# Substitutions in a minibinder against an actinomycete globin

A tryptophan stands out at one end of the binding site on this target, a globin domain-containing protein from Actinomycetes. Facing it is an 80-residue minibinder with three helices. Every structure and every effect on binding described here comes from computation, not experiment.

Target sequence: MDKQILEESLASVGLPDDGLTVRFYEILFERYPDVEPMFQRDNKVQAAMLRTAIVSVIDNLDDGEWLTTNLESLGQRHAAMGVTAPMYEAVGECMIAAMTEIGGDAWTPAMTREWGEALSAVSALMLAGYPHT

Starting binder sequence: NLSPPKFWLAFLLSLLVFVVQAKAQKIRKDSDDDEDTEERIEKLAYKMFKEFYDYYKDRLEKYGISEDEVWRMFLDMLNQ

Here is the predicted structure of the unmutated complex.
């Protein structure tokens, strides 16, 4: 996982505004309409919170203990709400689709690979918070 | 299982808690003053909660969900 590629690609598609995460939610609801009741159609605040969460994960890639603790805790809360493992795959798919669309000609196969690895690692940490029984 | 209004509320509050925890981590890393650090984090958490609640207030009131109920849900998650 190459932190520099993640930071640079995020800066190009995810900063300075919430456009990435607004588009992410639009793609998610188009492809997976059954999840839309979990959210509000006006997604401004939820897109801003998600953008901040993504930035925070990238900023803390070198603090594995903090990431593990806080992503497992987030996963535990999702498990309590009934979120299942396939949802994490859907989120990753839609996030990469949003990044690819916004990045256009500037988006590279290396960026897709690095974000695929990062999103898979985040999902694994969140799923590690799920109860085993 | 949660009803649909409480499900989206719990989901978004969980995300808010993660964001609060991330901002708190940044404050702790940037601060040398431990006594005032936790007070700054508590003020930040309350400020972010109020911005969240005020944004959704009309919808939450329509569903009969009080600010006190949302605050308790937020605190329960934050203190996990």
């Amino acid at each position: 996982m190459d932190k520099q590629i993640l930071e640079e690609s995020l800066a190009s598609v995810g900063l300075p505004d919430d456009g990435l995460t607004v588009r992410f939610y639009e793609i998610l609801f188009e492809r997976y309409p059954d999840v839309e009741p979990m959210f509000q159609r006006d997604n401004k605040v939820q897109a801003a919170m998600l953008r901040t969460a993504i930035v925070s994960v990238i900023d803390n890639l070198d603090d594995g203990e903090w990431l593990t603790t806080n992503l497992e805790s987030l996963g535990q809360r999702h498990a309590a709400m009934g979120v299942t493992a396939p949802m994490y795959e859907a989120v990753g798919e839609c996030m990469i689709a949003a990044m690819t669309e916004i990045g256009g000609d500037a988006w590279t196969p290396a960026m897709t690979r690095e974000w695929g690895e990062a999103l898979s690692a985040v999902s694994a940490l969140m799923l590690a918070g799920y109860p085993h029984t | 299982n949660l009803s649909p209004p409480k499900f989206w509320l719990a989901f978004l509050l969980s995300l808010l808690v993660f964001v609060v925890q991330a901002k708190a981590q940044k404050i702790r890393k940037d601060s040398d003053d431990d006594e005032d650090t936790e007070e700054r984090i508590e003020k930040l958490a309350y400020k972010m909660f109020k911005e969240f609640y005020d944004y959704y207030k009309d919808r939450l009131e329509k569903y009969g969900i009080s600010e006190d109920e949302v605050w308790r849900m937020f605190l329960d998650m934050l203190n996990q």

The binder's first helix makes most of the contacts, running from target M38 and M81 past target M49 to that tryptophan, target W66. Each variant is made from the template, the best design so far, and compared with it. Residues belong to the binder unless marked as the target's.

## Q21->N

Would Q21->N make the binder better?

Result: Probably, yes. On the first helix, Q21 only grazes target W66 and N70. Asparagine carries the same amide on a shorter side chain and forms a hydrogen bond to target N70, suggesting that its length suits the gap. This variant becomes the template.

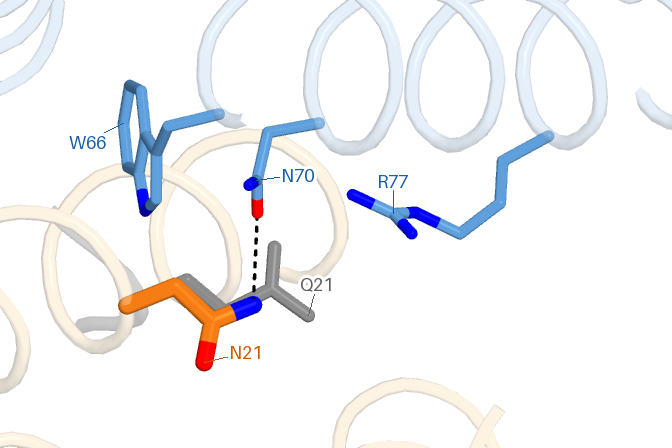
Q21->N, with the old side chain in gray, the new one in orange, and target W66, N70 and R77 in blue. These views use one predicted model apiece and draw its polar contacts as dashes; the text goes by what most predictions agree on, which may be fewer bonds.

## N21->H + Y55->D

Does the N21->H + Y55->D variant bind more tightly than the template?

Result: No, it is predicted to bind far less tightly. Histidine gives up the hydrogen bond to target N70. On the second helix, aspartate loses the tyrosine's contacts with target D42 and V45, and its negative charge may repel the former. The hydrogen bond from S14 to target R77 also goes. Either substitution could be responsible.

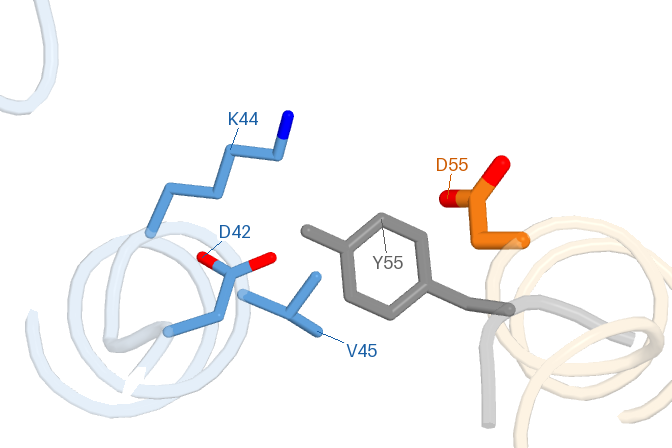
Y55->D beside target D42, K44 and V45.

## A10->R + V19->I + K57->R

Is A10->R + V19->I + K57->R beneficial, detrimental or neutral?

Result: Beneficial, by prediction. I19 keeps valine's contacts with target T52 and A53 and also reaches target M49, a suitable partner for a larger hydrophobic group. R10 rests against target M81 as alanine does, while position 57 makes no lasting contact with either side chain. Target D42 gains hydrogen bonds from W8 and Y56 and loses that from Y55. No substitution can be credited alone, and all three enter the template.

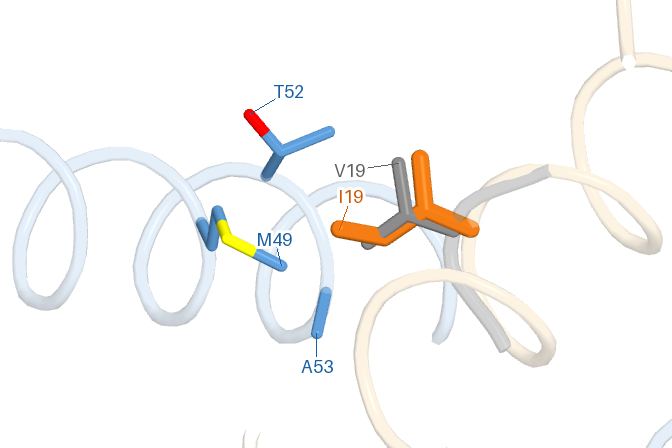
V19->I beside target M49, T52 and A53.

## N21->V + Q25->I

Is the N21->V + Q25->I variant likely to gain or lose affinity?

Result: Likely to lose a great deal. In the template, N21 hydrogen-bonds to target N70 and Q25 to target D63. Valine and isoleucine side chains cannot make such bonds, which may explain the loss. The variant cannot be placed reliably on the target, so its contacts are unknown.

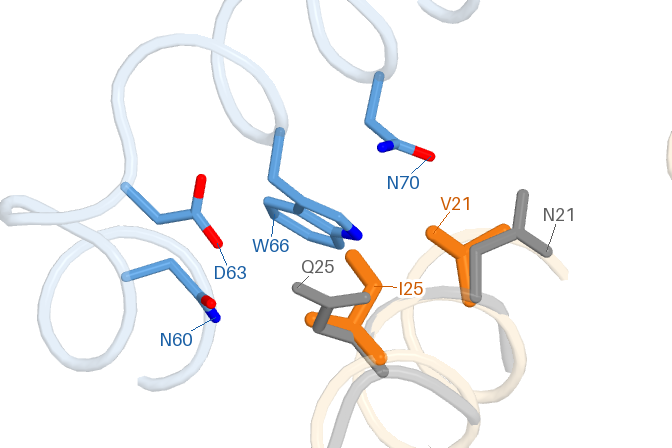
N21->V + Q25->I laid onto the template's pose, with target N60, D63, W66 and N70.

## L12->E + K29->R + R59->N

Would L12->E + K29->R + R59->N improve the binder?

Result: Probably not; it looks worse. E12 still touches target Q46 but brings a negative charge near target D42. R29 trades a salt bridge with target D63 for a hydrogen bond to target N60, and the shorter N59 loses the bond to the backbone of target Q40. Any of these could contribute.

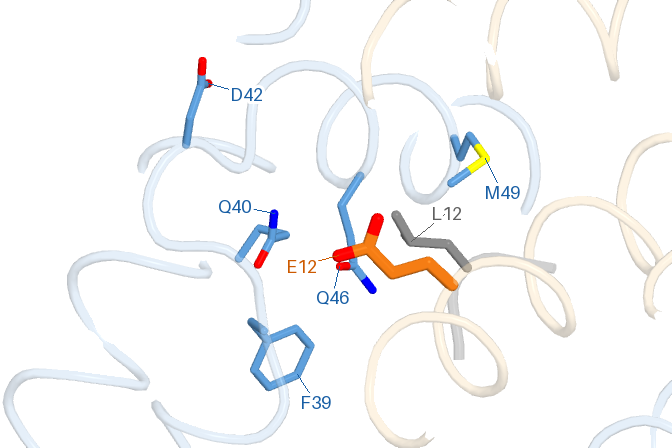
L12->E among target F39, Q40, D42, Q46 and M49.

## I65->V

Does the I65->V variant hold the target more tightly than the template does?

Result: No, less tightly in the model. This loop position has no stable contact with the target before or after. Elsewhere, W8 loses its hydrogen bond to target D42, and P4 and L15 lose some packing. A smaller side chain may shift the binder's own fold, but no direct contact explains the result.

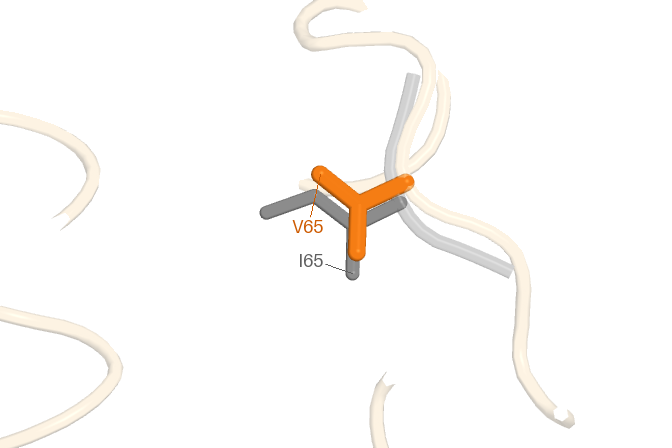
I65->V, with no target residue close enough to draw.

## L12->F + L16->N + F18->V

Which label fits L12->F + L16->N + F18->V: beneficial, detrimental or neutral?

Result: Strongly detrimental, as computed. In the template, F18 nestles among target A53, V57, W66, N70, L71 and L74, while L16 meets target M49 and L12 meets target Q46. Valine probably underfills that largely hydrophobic pocket, asparagine is a poor match for methionine, and F12 may crowd its neighbors. These remain inferences, since the variant has no trustworthy bound structure.

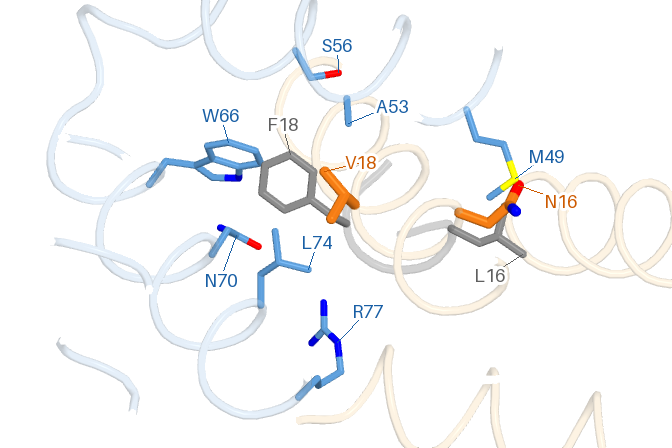
L16->N + F18->V laid onto the template's pose, with target residues including M49, A53, W66 and L74.

## V70->A

Should the V70->A variant be expected to gain or lose affinity?

Result: It is expected to lose affinity. Neither side chain at this third-helix position steadily touches the target, so the cause may be looser packing within the binder. W8 and Y56 lose their hydrogen bonds to target D42, and new bonds from Y55 and R59 apparently do not compensate.

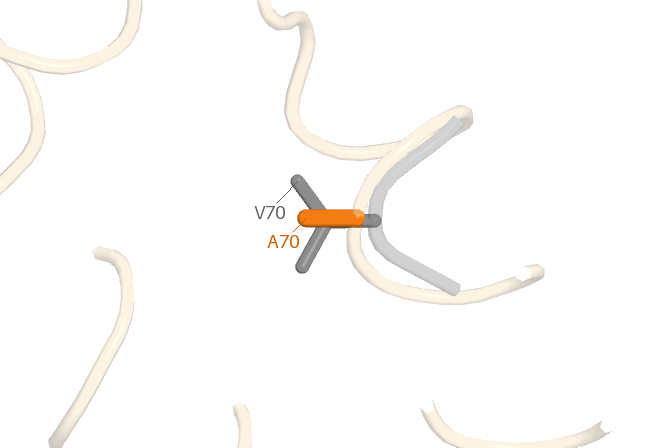
V70->A, with no target residue near enough to show.

## S14->Q

Would S14->Q make a better binder?

Result: Probably not; it is predicted to be worse. Midway along the first helix, S14 lies against target R77 and hydrogen-bonds to it, partly through the backbone. Glutamine touches target R77 and M81 but loses that bonding, and F11 and L15 shed some packing. The longer side chain may hold the helix away from the surface.

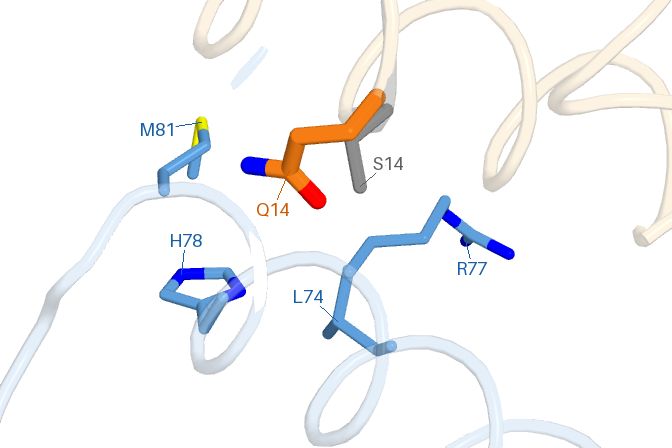
S14->Q beside target L74, R77, H78 and M81.

## S14->Y

Does the S14->Y variant bind more tightly than the template?

Result: No, its computed binding is much weaker. Tyrosine also touches target R77 and M81 without serine's hydrogen bonds, and L2, P4 and F7 lose contacts near the start of the chain. Taken with glutamine, this suggests a tight space where more bulk costs more.

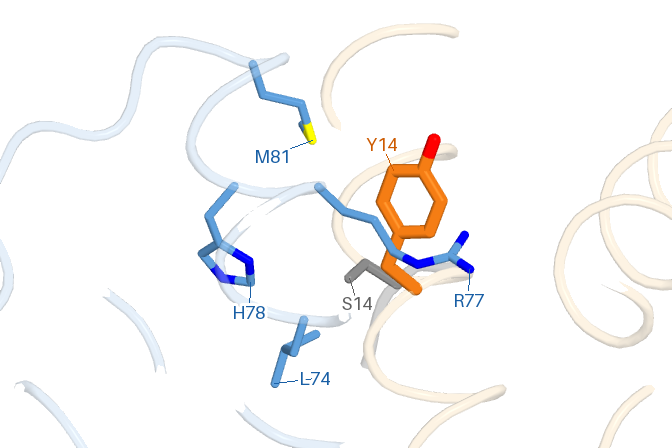
S14->Y beside target L74, R77, H78 and M81.

## L12->T + Q25->H

Is L12->T + Q25->H best called beneficial, detrimental or neutral?

Result: Beneficial, according to the model. Where leucine simply leans on target Q46, threonine hydrogen-bonds to it and touches target M49. Its hydroxyl and methyl groups seem suited to this mixed polar and nonpolar patch. H25 preserves glutamine's bond to target D63 and its contact with target W66. The new contacts are at position 12, but neither substitution is tested alone. Both join the template.

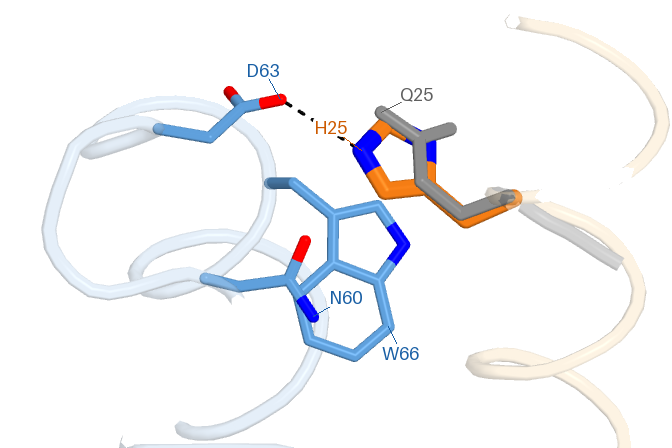
Q25->H beside target N60, D63 and W66.

## Q80->N

Is Q80->N likely to raise or lower affinity?

Result: Likely neither; predicted affinity holds. The terminal glutamine hydrogen-bonds to target Q76 and R77, whereas asparagine only brushes target S73. Bonds at an exposed, mobile chain end may be worth little. The template keeps Q80.

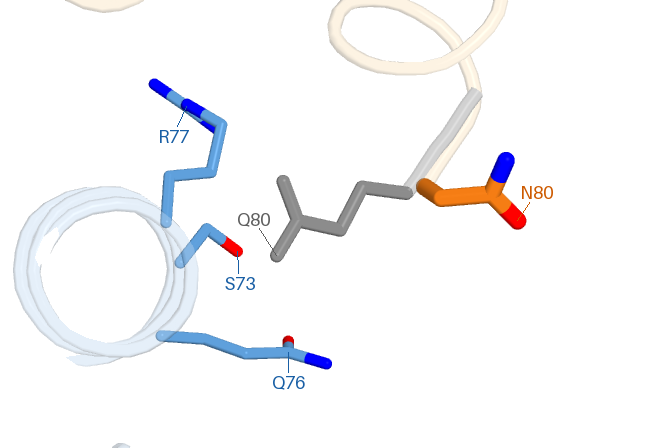
Q80->N near target S73, Q76 and R77.

## W8->F + T12->Y

Would W8->F + T12->Y make the binder better?

Result: Probably not; it looks far worse. W8 spans target F39, Q40 and D42 and hydrogen-bonds to the last. Phenylalanine, smaller and lacking the ring NH, keeps only target Q40. Y12 reaches target F39 and bonds to the backbone of target Q40 but loses the bond to target Q46. P4, P5 and F7 also lose contacts, so the pair may unseat the start of the helix.

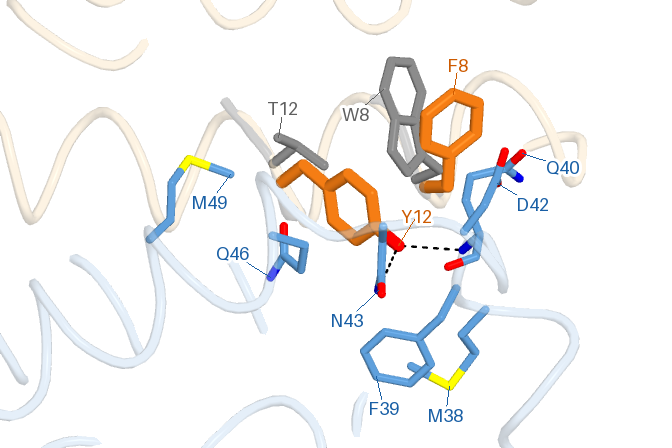
W8->F + T12->Y among target residues including F39, Q40, D42, Q46 and M49.

## F11->R

Does F11->R give tighter binding than the template has?

Result: No, the prediction is for far weaker binding. F11 sits among target F39, H78 and M81. Arginine gains a hydrogen bond to target Q46 but leaves target H78, and L2, P4 and P5 lose contacts too. The new bond probably cannot repay the cost of putting a charge in a largely nonpolar recess.

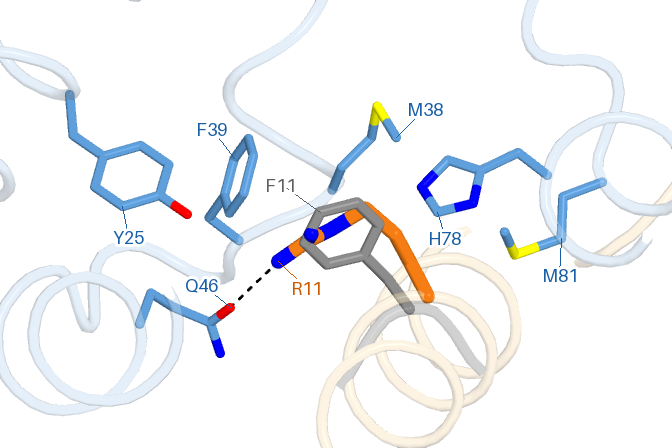
F11->R among target Y25, M38, F39, Q46, H78 and M81.

## V17->A

Is V17->A beneficial, detrimental or neutral?

Result: Predicted to be neutral. Alanine gives up most of valine's contact with target R77, while I19, Y56 and M77 gain contacts. Either the valine contributes little or these gains offset it. The template retains V17.

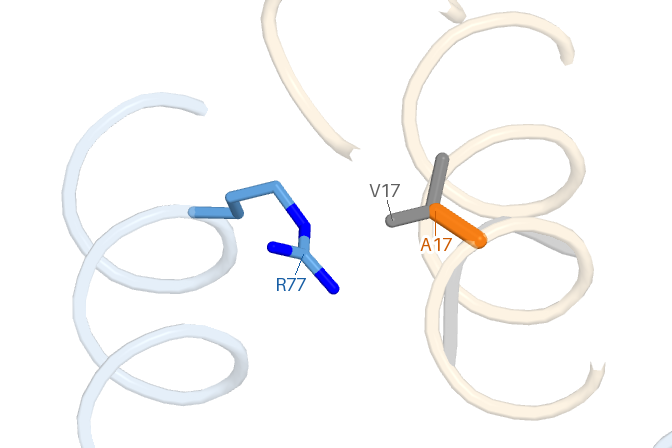
V17->A beside target R77.

## P5->N

Is the P5->N variant likely to gain or lose affinity?

Result: A loss is predicted. P5 rests on target Q40, which asparagine hardly reaches. P4 also leaves target M38, and W8 leaves target D42. Proline's rigid ring may help hold the first turn of the helix in place.

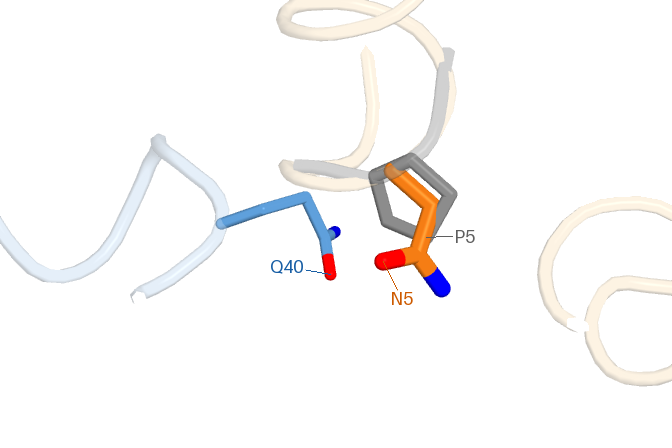
P5->N beside target Q40.

## T12->N

Would T12->N improve the binder?

Result: Probably not; it looks worse. Asparagine keeps both the hydrogen bond to target Q46 and the contact with target M49, so its own contacts do not explain the drop. The cost may lie nearby, where W8 switches its hydrogen bond from target D42 to target Q46, and P4 and P5 lose their packing.

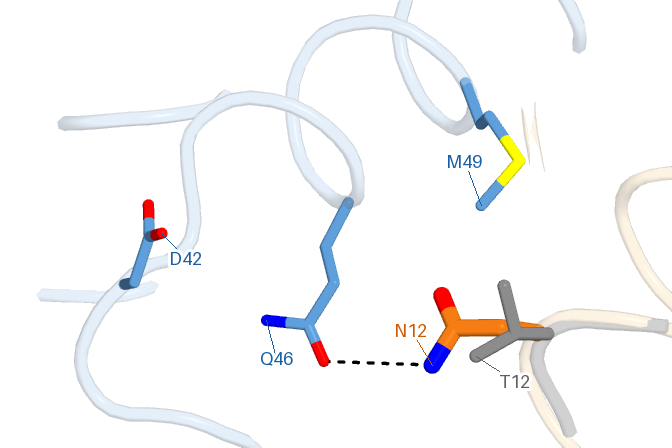
T12->N beside target D42, Q46 and M49.

## D36->E

Does the D36->E variant bind more tightly than the template?

Result: No, about as tightly in the model. This second-helix position keeps its negative charge and stays out of the interface, consistent with little change. The template keeps D36.

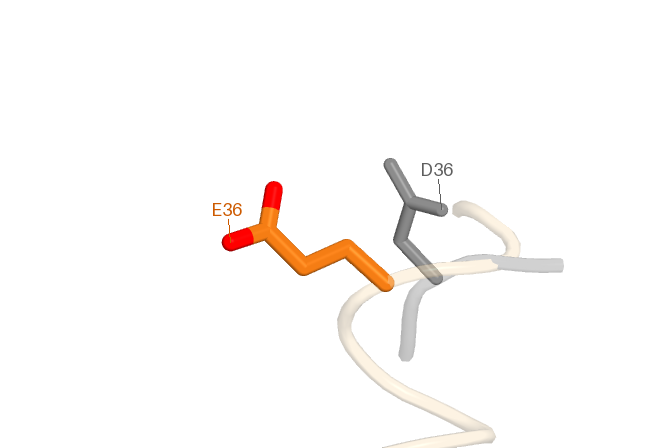
D36->E, with no target residue close enough to appear.

## What does this target want from a binder?

The best design carries A10->R + L12->T + V19->I + Q21->N + Q25->H + K57->R. It is predicted to be far better than the starting binder, and its interface is modelled with confidence.

Final binder sequence: NLSPPKFWLRFTLSLLVFIVNAKAHKIRKDSDDDEDTEERIEKLAYKMFKEFYDYYRDRLEKYGISEDEVWRMFLDMLNQ

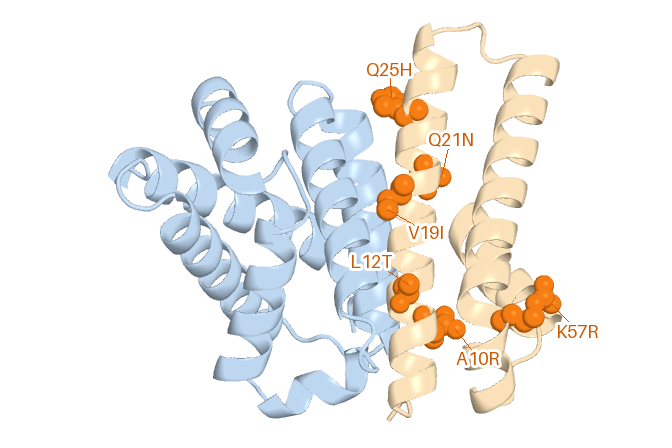
The final complex, with the target in pale blue, the binder in pale orange, and side chains that differ from the start as orange spheres.

The predictions favor a first helix with an aromatic and aliphatic face. W8 lies across target F39, Q40 and D42, F11 meets target F39, H78 and M81, and F18 fills the pocket beside target W66, while L15, L16 and I19 cover target M49. Among the aromatics, the evidence is clearest for F11, the only one replaced alone.

Around that face, they favor polar side chains of fitting size: a small serine at 14 for target R77, threonine at 12 for target Q46, asparagine at 21 for target N70, and histidine or glutamine at 25 for target D63. Proline is preferred to asparagine at 5.

They disfavor bulk at 14, arginine at 11, hydrophobic replacements at 21 and 25 together, and trimming I65 or V70, even though those two lie outside the interface. Conservative substitutions at 17, 36 and 80 make little predicted difference.